Engineer: One leucine stands out on this target, a phage protein from Eubacteriales: the starting nanobody both packs against its side chain and hydrogen-bonds to its backbone.

The target sequence is MKYNKSEIMKSAWEMVRKIKCSMSRALKEAWAEAKIKAMKSIKFVDGMEITSPNGFTRILNRWTKYDRDRVYINGGSRKGDGYVELNTGRAHLNGTLVYQEQIAEMILNMDFGA

The starting nanobody is QVQLVESGGGLVQAGGSLRLSCAASGFTSSLRSAGWYRQAPGKEREFVAAINWNNGNTYYADSVKGRFTISRDNAKNTVYLQMNSLKPEDTAVYYCAVRTGLTSLASEEFDYWGQGTQVTVSS

Predicted starting complex, target first:
Amino acid sequence: MKYNKSEIMKSAWEMVRKIKCSMSRALKEAWAEAKIKAMKSIKFVDGMEITSPNGFTRILNRWTKYDRDRVYINGGSRKGDGYVELNTGRAHLNGTLVYQEQIAEMILNMDFGA
Amino acid sequence: QVQLVESGGGLVQAGGSLRLSCAASGFTSSLRSAGWYRQAPGKEREFVAAINWNNGNTYYADSVKGRFTISRDNAKNTVYLQMNSLKPEDTAVYYCAVRTGLTSLASEEFDYWGQGTQVTVSS
């Protein structure tokens, strides 16, 4: 997977200019966005590992039954981080931590195929 | 400054069709998702449809599946709702909503909302 570093830098600079944030903050946001968008090219595989832009690695497990089609975020705490419901595009997270929301967003951007 | 401009509402007979549009402008970051909600008098606002801006995946409430289609035009930052086979129960104010940030994906997490457009379906 390749990233367009020039476009990431351009996006970060625009954030600094328009919303007056630090360049360090702007770069973190621009890189996180680029990593989330790149998931469009990644096919989901049950049991795959995923790493959030801020460095947390988790395991994704798909569970489908009746009218539910879920991707659980496992491999962290014993309770897990929650799940994404693919039929609604909504996340049901066991917290509000940045990596949890980033991983949920990455899941929603993945290719689930035909 | 973020602006959402809705259009396309109106009065239509049952069985008819309407197409709603929502043009989004003024963002400092890219759109992540866009959607439509509706609120009938005396009822809570309810989800209708949403689209993931990056990959185009769509989501629908059970009550509108097969009748409504959400779509987008990335170049114009515009989201559409094609409403076919309209029923009197579809009468409501329809709100456009967009999300631009890494926020909770639970209910009511959209960042910006339009002012709404009235859809009235007569029998």

What holds them together?

Analyst: Every structure and outcome here is computed, with predicted interface scores standing in for affinity measurements. Numbering runs sequentially along each chain, not by an antibody scheme. That leucine is target L108. Binder N52 and N55 in CDR2 bond to its backbone, while binder L105 in CDR3 packs against it. Binder R99 forms a salt bridge with target E105.

Engineer: With that design as the reference, what does S33Q do? Binder S33, in CDR1, has no lasting target contact.

Analyst: It brings a large predicted loss, and the mutant cannot be placed confidently. Glutamine may need more room than this position offers.

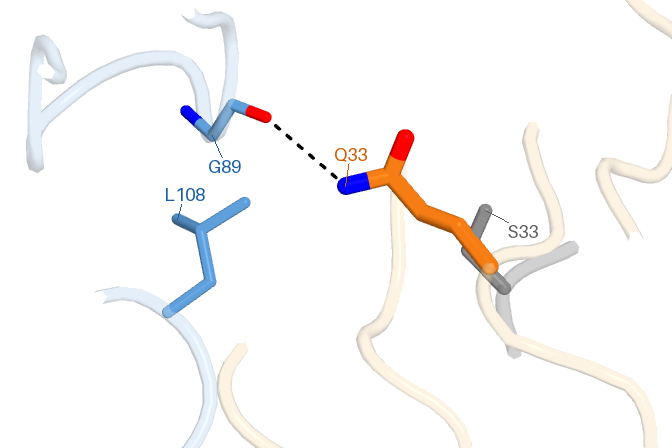
S33Q near target G89 and L108, with the old side chain gray, the new one orange and target residues blue. Here and below, any dashes link polar atoms that lie close in one sampled model; a bond that most other predictions lack is treated as absent in the text.

Engineer: How about Y59N with T103V? Binder Y59 in CDR2 rests on target T88 and G89, and binder T103 in CDR3 grazes target E101.

Analyst: The pair ranks far worse, with no reliable pose. Losing the ring against that surface could matter, but the swaps cannot be separated.

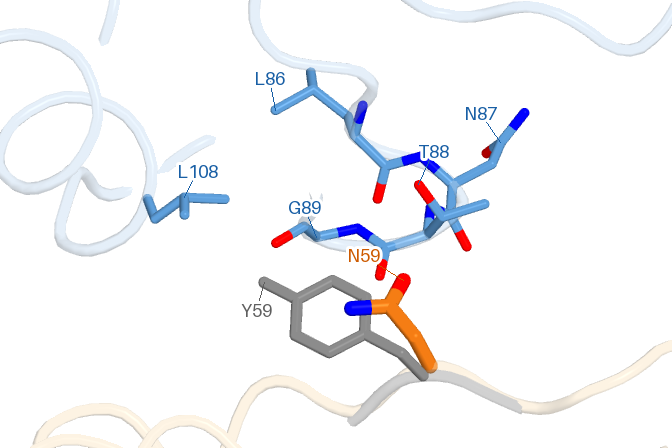
Y59N beside target T88 and G89.

Engineer: And G101L? This CDR3 glycine makes no consistent contact.

Analyst: The modelled interaction gets stronger, and this mutant becomes the reference. The leucine finds no consistent contact either, and binder N55 leaves target K40, so contacts don't explain the gain. Replacing glycine might restrict the loop usefully.

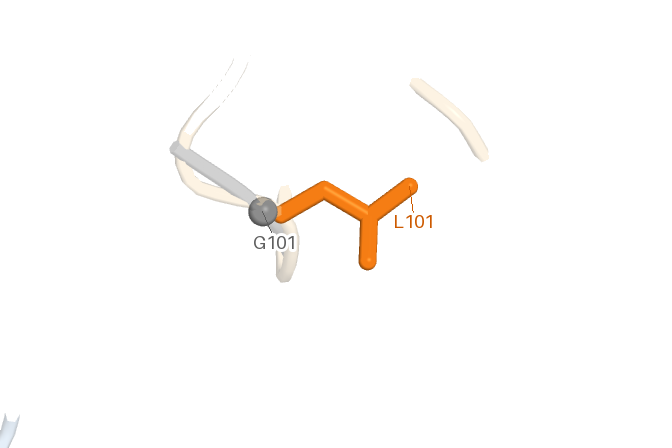
G101L, with no target residue close enough to draw.

Engineer: What about R99N with T103N in CDR3? Binder R99 pairs with target E105, and binder T103 brushes target E101.

Analyst: The modelled interface deteriorates and the pose shifts. Binder N99 has no stable contact, N103 just reaches target E29, and binder R32 trades its salt bridge with target E33 for one with E105. Removing a positive charge from this acidic surface plausibly contributes.

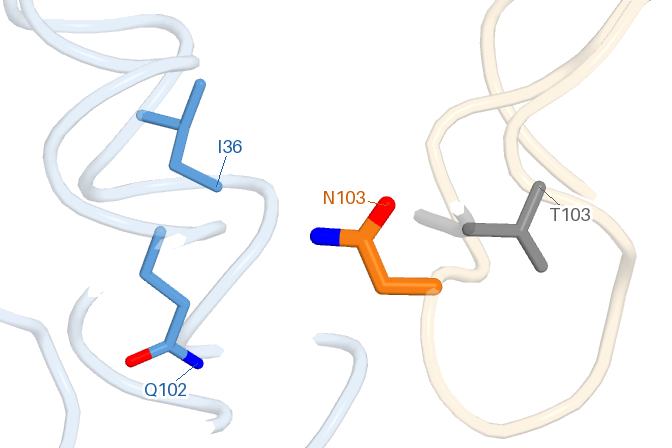
T103N with target I36 and Q102.

Engineer: Take T28G with S104A. Binder T28 in CDR1 skims target E14 and K18, and the backbone of binder S104 in CDR3 hydrogen-bonds to target E101.

Analyst: That mutant is far inferior by the score, and its placement is uncertain. Alanine retains the backbone group, so the cause is unclear. Glycine might loosen CDR1.

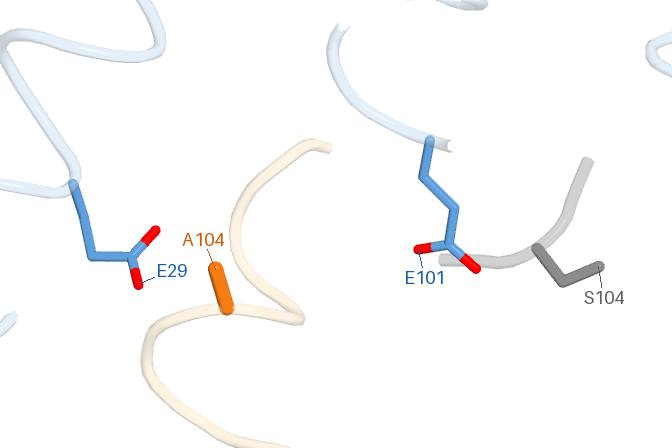
S104A with target E29 and E101.

Engineer: What happens with L102Q? Binder L102, in CDR3, lies against target E101, Q102 and E105.

Analyst: It ranks worse. The glutamine only brushes target M15, K18 and I19. Binder R32 gains a salt bridge with target E105, while binder Y59 leaves target N87. A polar amide probably suits the greasy methionine and isoleucine poorly.

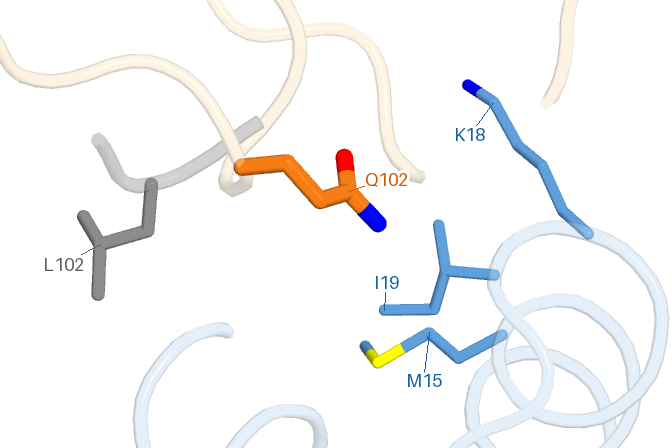
L102Q near target M15, K18 and I19.

Engineer: And S104R alone, where the binder serine's backbone bonds to target E101?

Analyst: That gives a predicted gain and is carried forward. The arginine lightly touches target T96 and E101, and binder Y59 loses target N87. A positive charge near the glutamate may help, though no salt bridge appears in this model.

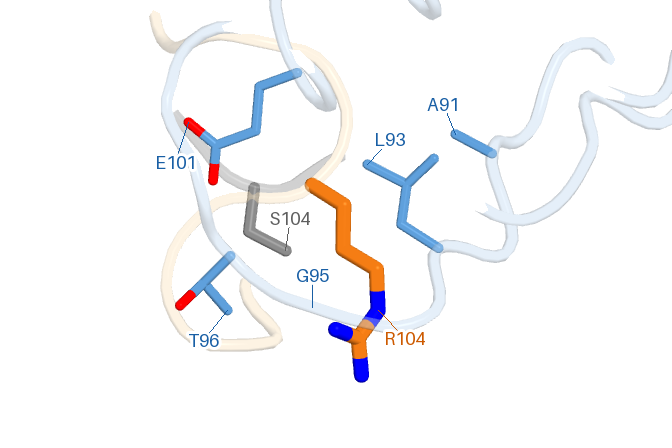
S104R near target T96 and E101.

Engineer: Does A106T matter? That CDR3 alanine has no persistent contact.

Analyst: The modelled interaction gets weaker. Threonine makes no persistent contact either, yet the pose moves. Its branched side chain may alter the loop's shape.

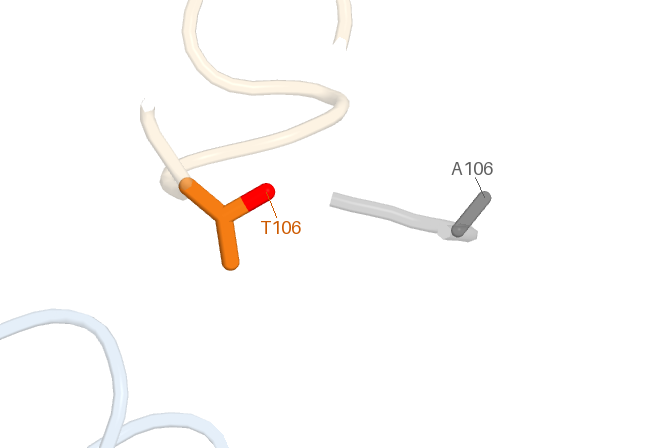
A106T, with no target residue within drawing range.

Engineer: What of L102F with L105I? In the current reference, binder L102 has no regular contact, and binder L105 leans on target E101.

Analyst: The modelled interface improves, so both swaps join the reference. Binder F102 packs on target M15 and I19, while binder I105 nestles against target A91, E101, A104 and L108. Both cover nonpolar surface, which likely helps, but neither can take the credit alone.

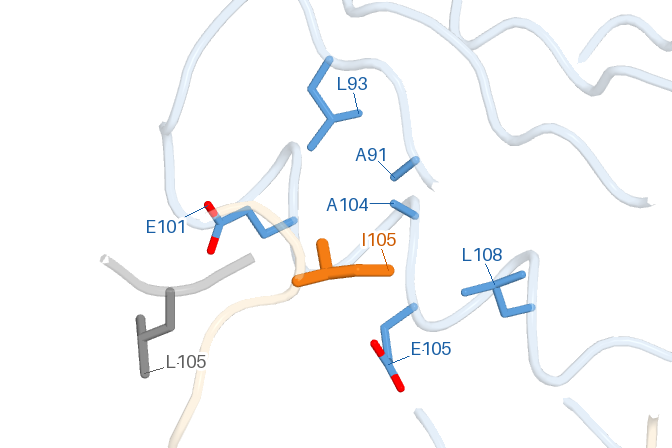
L105I among target A91, E101, A104 and L108.

Engineer: How does L101H fare? Binder L101 now sits against target M15 and E33.

Analyst: It is inferior by the score. Histidine keeps those neighbours, but binder R32 stops packing on target E33. The flat, more polar ring may fit beside the methionine less comfortably than leucine.

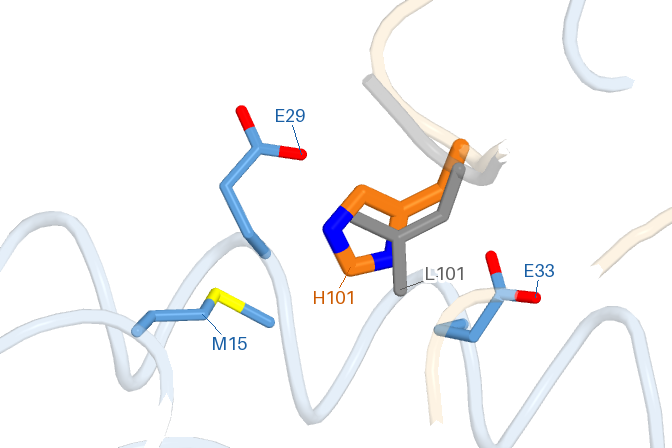
L101H with target M15, E29 and E33.

Engineer: And R104G? In this reference, binder R104 both packs against target E101 and forms a salt bridge with it.

Analyst: The predicted loss is large. Glycine scarcely reaches target V98 and E101, the pose shifts, and binder F27 comes away from target E14, M15 and K18. The missing charge pair and a more flexible loop could both contribute.

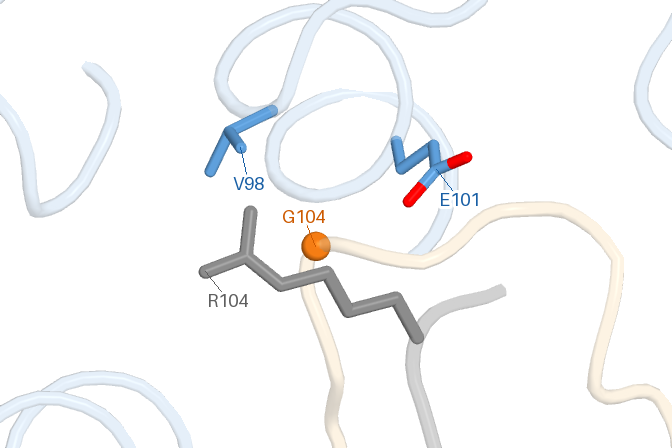
R104G near target V98 and E101.

Engineer: What about F27E in CDR1, replacing the ring that covers target E14, M15 and K18?

Analyst: The modelled interaction gets much weaker. The glutamate forms a salt bridge with target R17, but also presses against the like-charged target E14 and loses M15 and K18. Repulsion and lost nonpolar packing probably outweigh the new bridge.

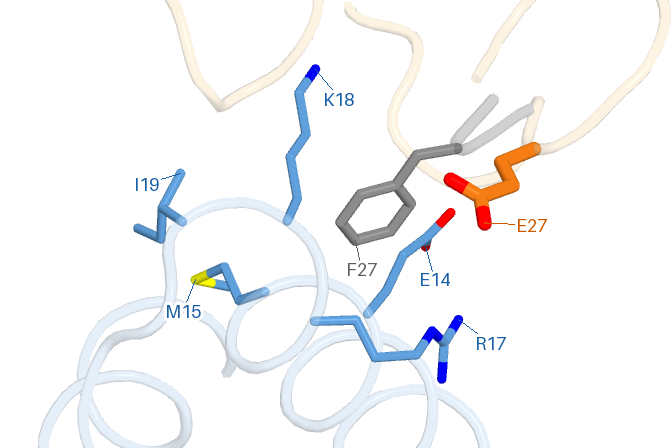
F27E with target E14, M15, R17 and K18.

Engineer: Consider F27P with N52G. Binder F27 has those same contacts, and binder N52 bonds to the backbone of target L108.

Analyst: This ranks far worse, and no trustworthy pose emerges. The swaps remove an aromatic ring and a hydrogen-bonding amide, and both change backbone flexibility, so either could be responsible.

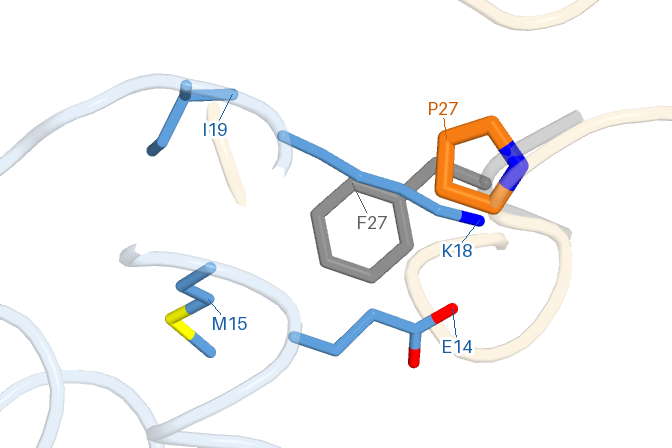
F27P beside target E14, M15, K18 and I19.

Engineer: What does E109D do? Binder E109, in CDR3, keeps no steady hold on the target.

Analyst: The modelled interface deteriorates sharply. Aspartate has no steady contact either, and binder F27 loses target M15. The contacts don't explain so large a drop, though the shorter side chain might support CDR3 differently.

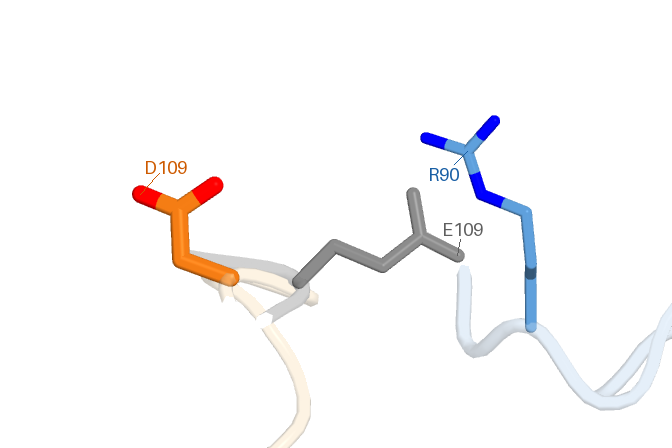
E109D near target R90.

Engineer: How about F27H with L101F? Binder F27 covers target E14, M15 and K18, while binder L101 meets target M15 and E33.

Analyst: The mutant is far inferior by the score. Binder H27 keeps target E14 and K18 but loses M15, and binder F101 retains the leucine's partners. Poorer coverage of the methionine is a plausible cause, although the bulkier residue at 101 could share the blame.

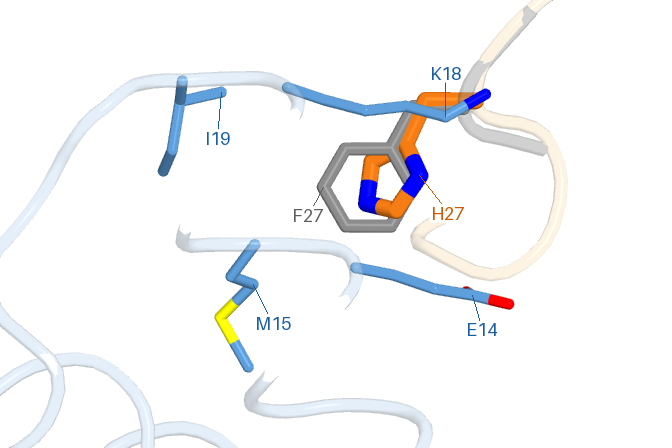
F27H with target E14, M15, K18 and I19.

Engineer: And Y59V with L101F? Binder Y59 rests on target T88 and G89, and binder L101 on target M15 and E33.

Analyst: Together they bring a large predicted loss. Binder V59 reaches only target T88, and binder F101 leaves target M15 to lie against E33, I36, K37 and E105. Binder N54 gains packing on target K40, but binder F27 loses target M15 and K18, and binder R32 stops packing on target E33. A smaller side chain at 59 and a larger one at 101 may each upset the fit.

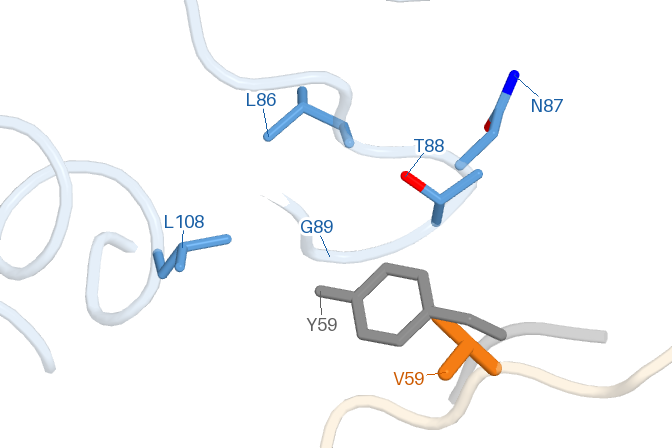
Y59V beside target T88 and G89.

Engineer: Which design is best overall?

Analyst: The reference carrying G101L, L102F, S104R and L105I, all in CDR3. It ranks far better than the start, and its predicted interface is confident.

Its sequence is QVQLVESGGGLVQAGGSLRLSCAASGFTSSLRSAGWYRQAPGKEREFVAAINWNNGNTYYADSVKGRFTISRDNAKNTVYLQMNSLKPEDTAVYYCAVRTLFTRIASEEFDYWGQGTQVTVSS

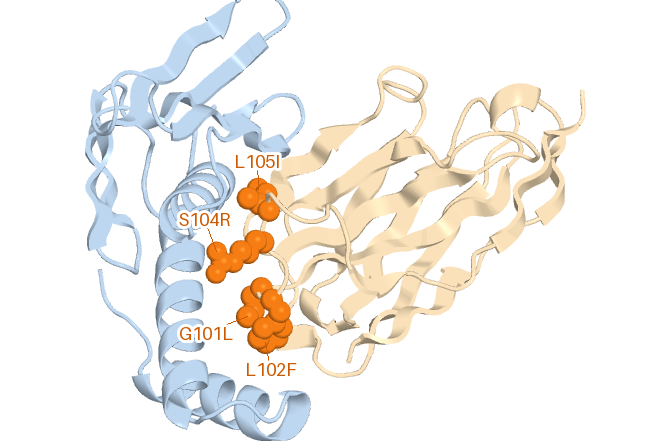
The final complex, with the target pale blue, the binder pale orange and the changed side chains as orange spheres.

Engineer: What does this target want from a binder?

Analyst: The predictions favor nonpolar side chains around target M15, supplied by binder F27, L101 and F102, with the last also covering target I19. They favor an aliphatic residue at binder 105 against target A91, A104 and L108, and the ring of binder Y59 over target T88 and G89.

The target's glutamates are matched by arginines: binder R32 with target E33 and E105, binder R99 with target E105, and binder R104 with target E101. Binder N52, N54 and N55 supply amides that bond to target backbone at K37, L108 and N109. Support for several of these positions comes only from modelled contacts or paired swaps.

The predictions argue against polar replacements around target M15, an acid beside target E14, and glycine at binder 104. They also favor keeping binder S33, A106 and E109, where even modest swaps rank worse although the original residues make no lasting contact with the target.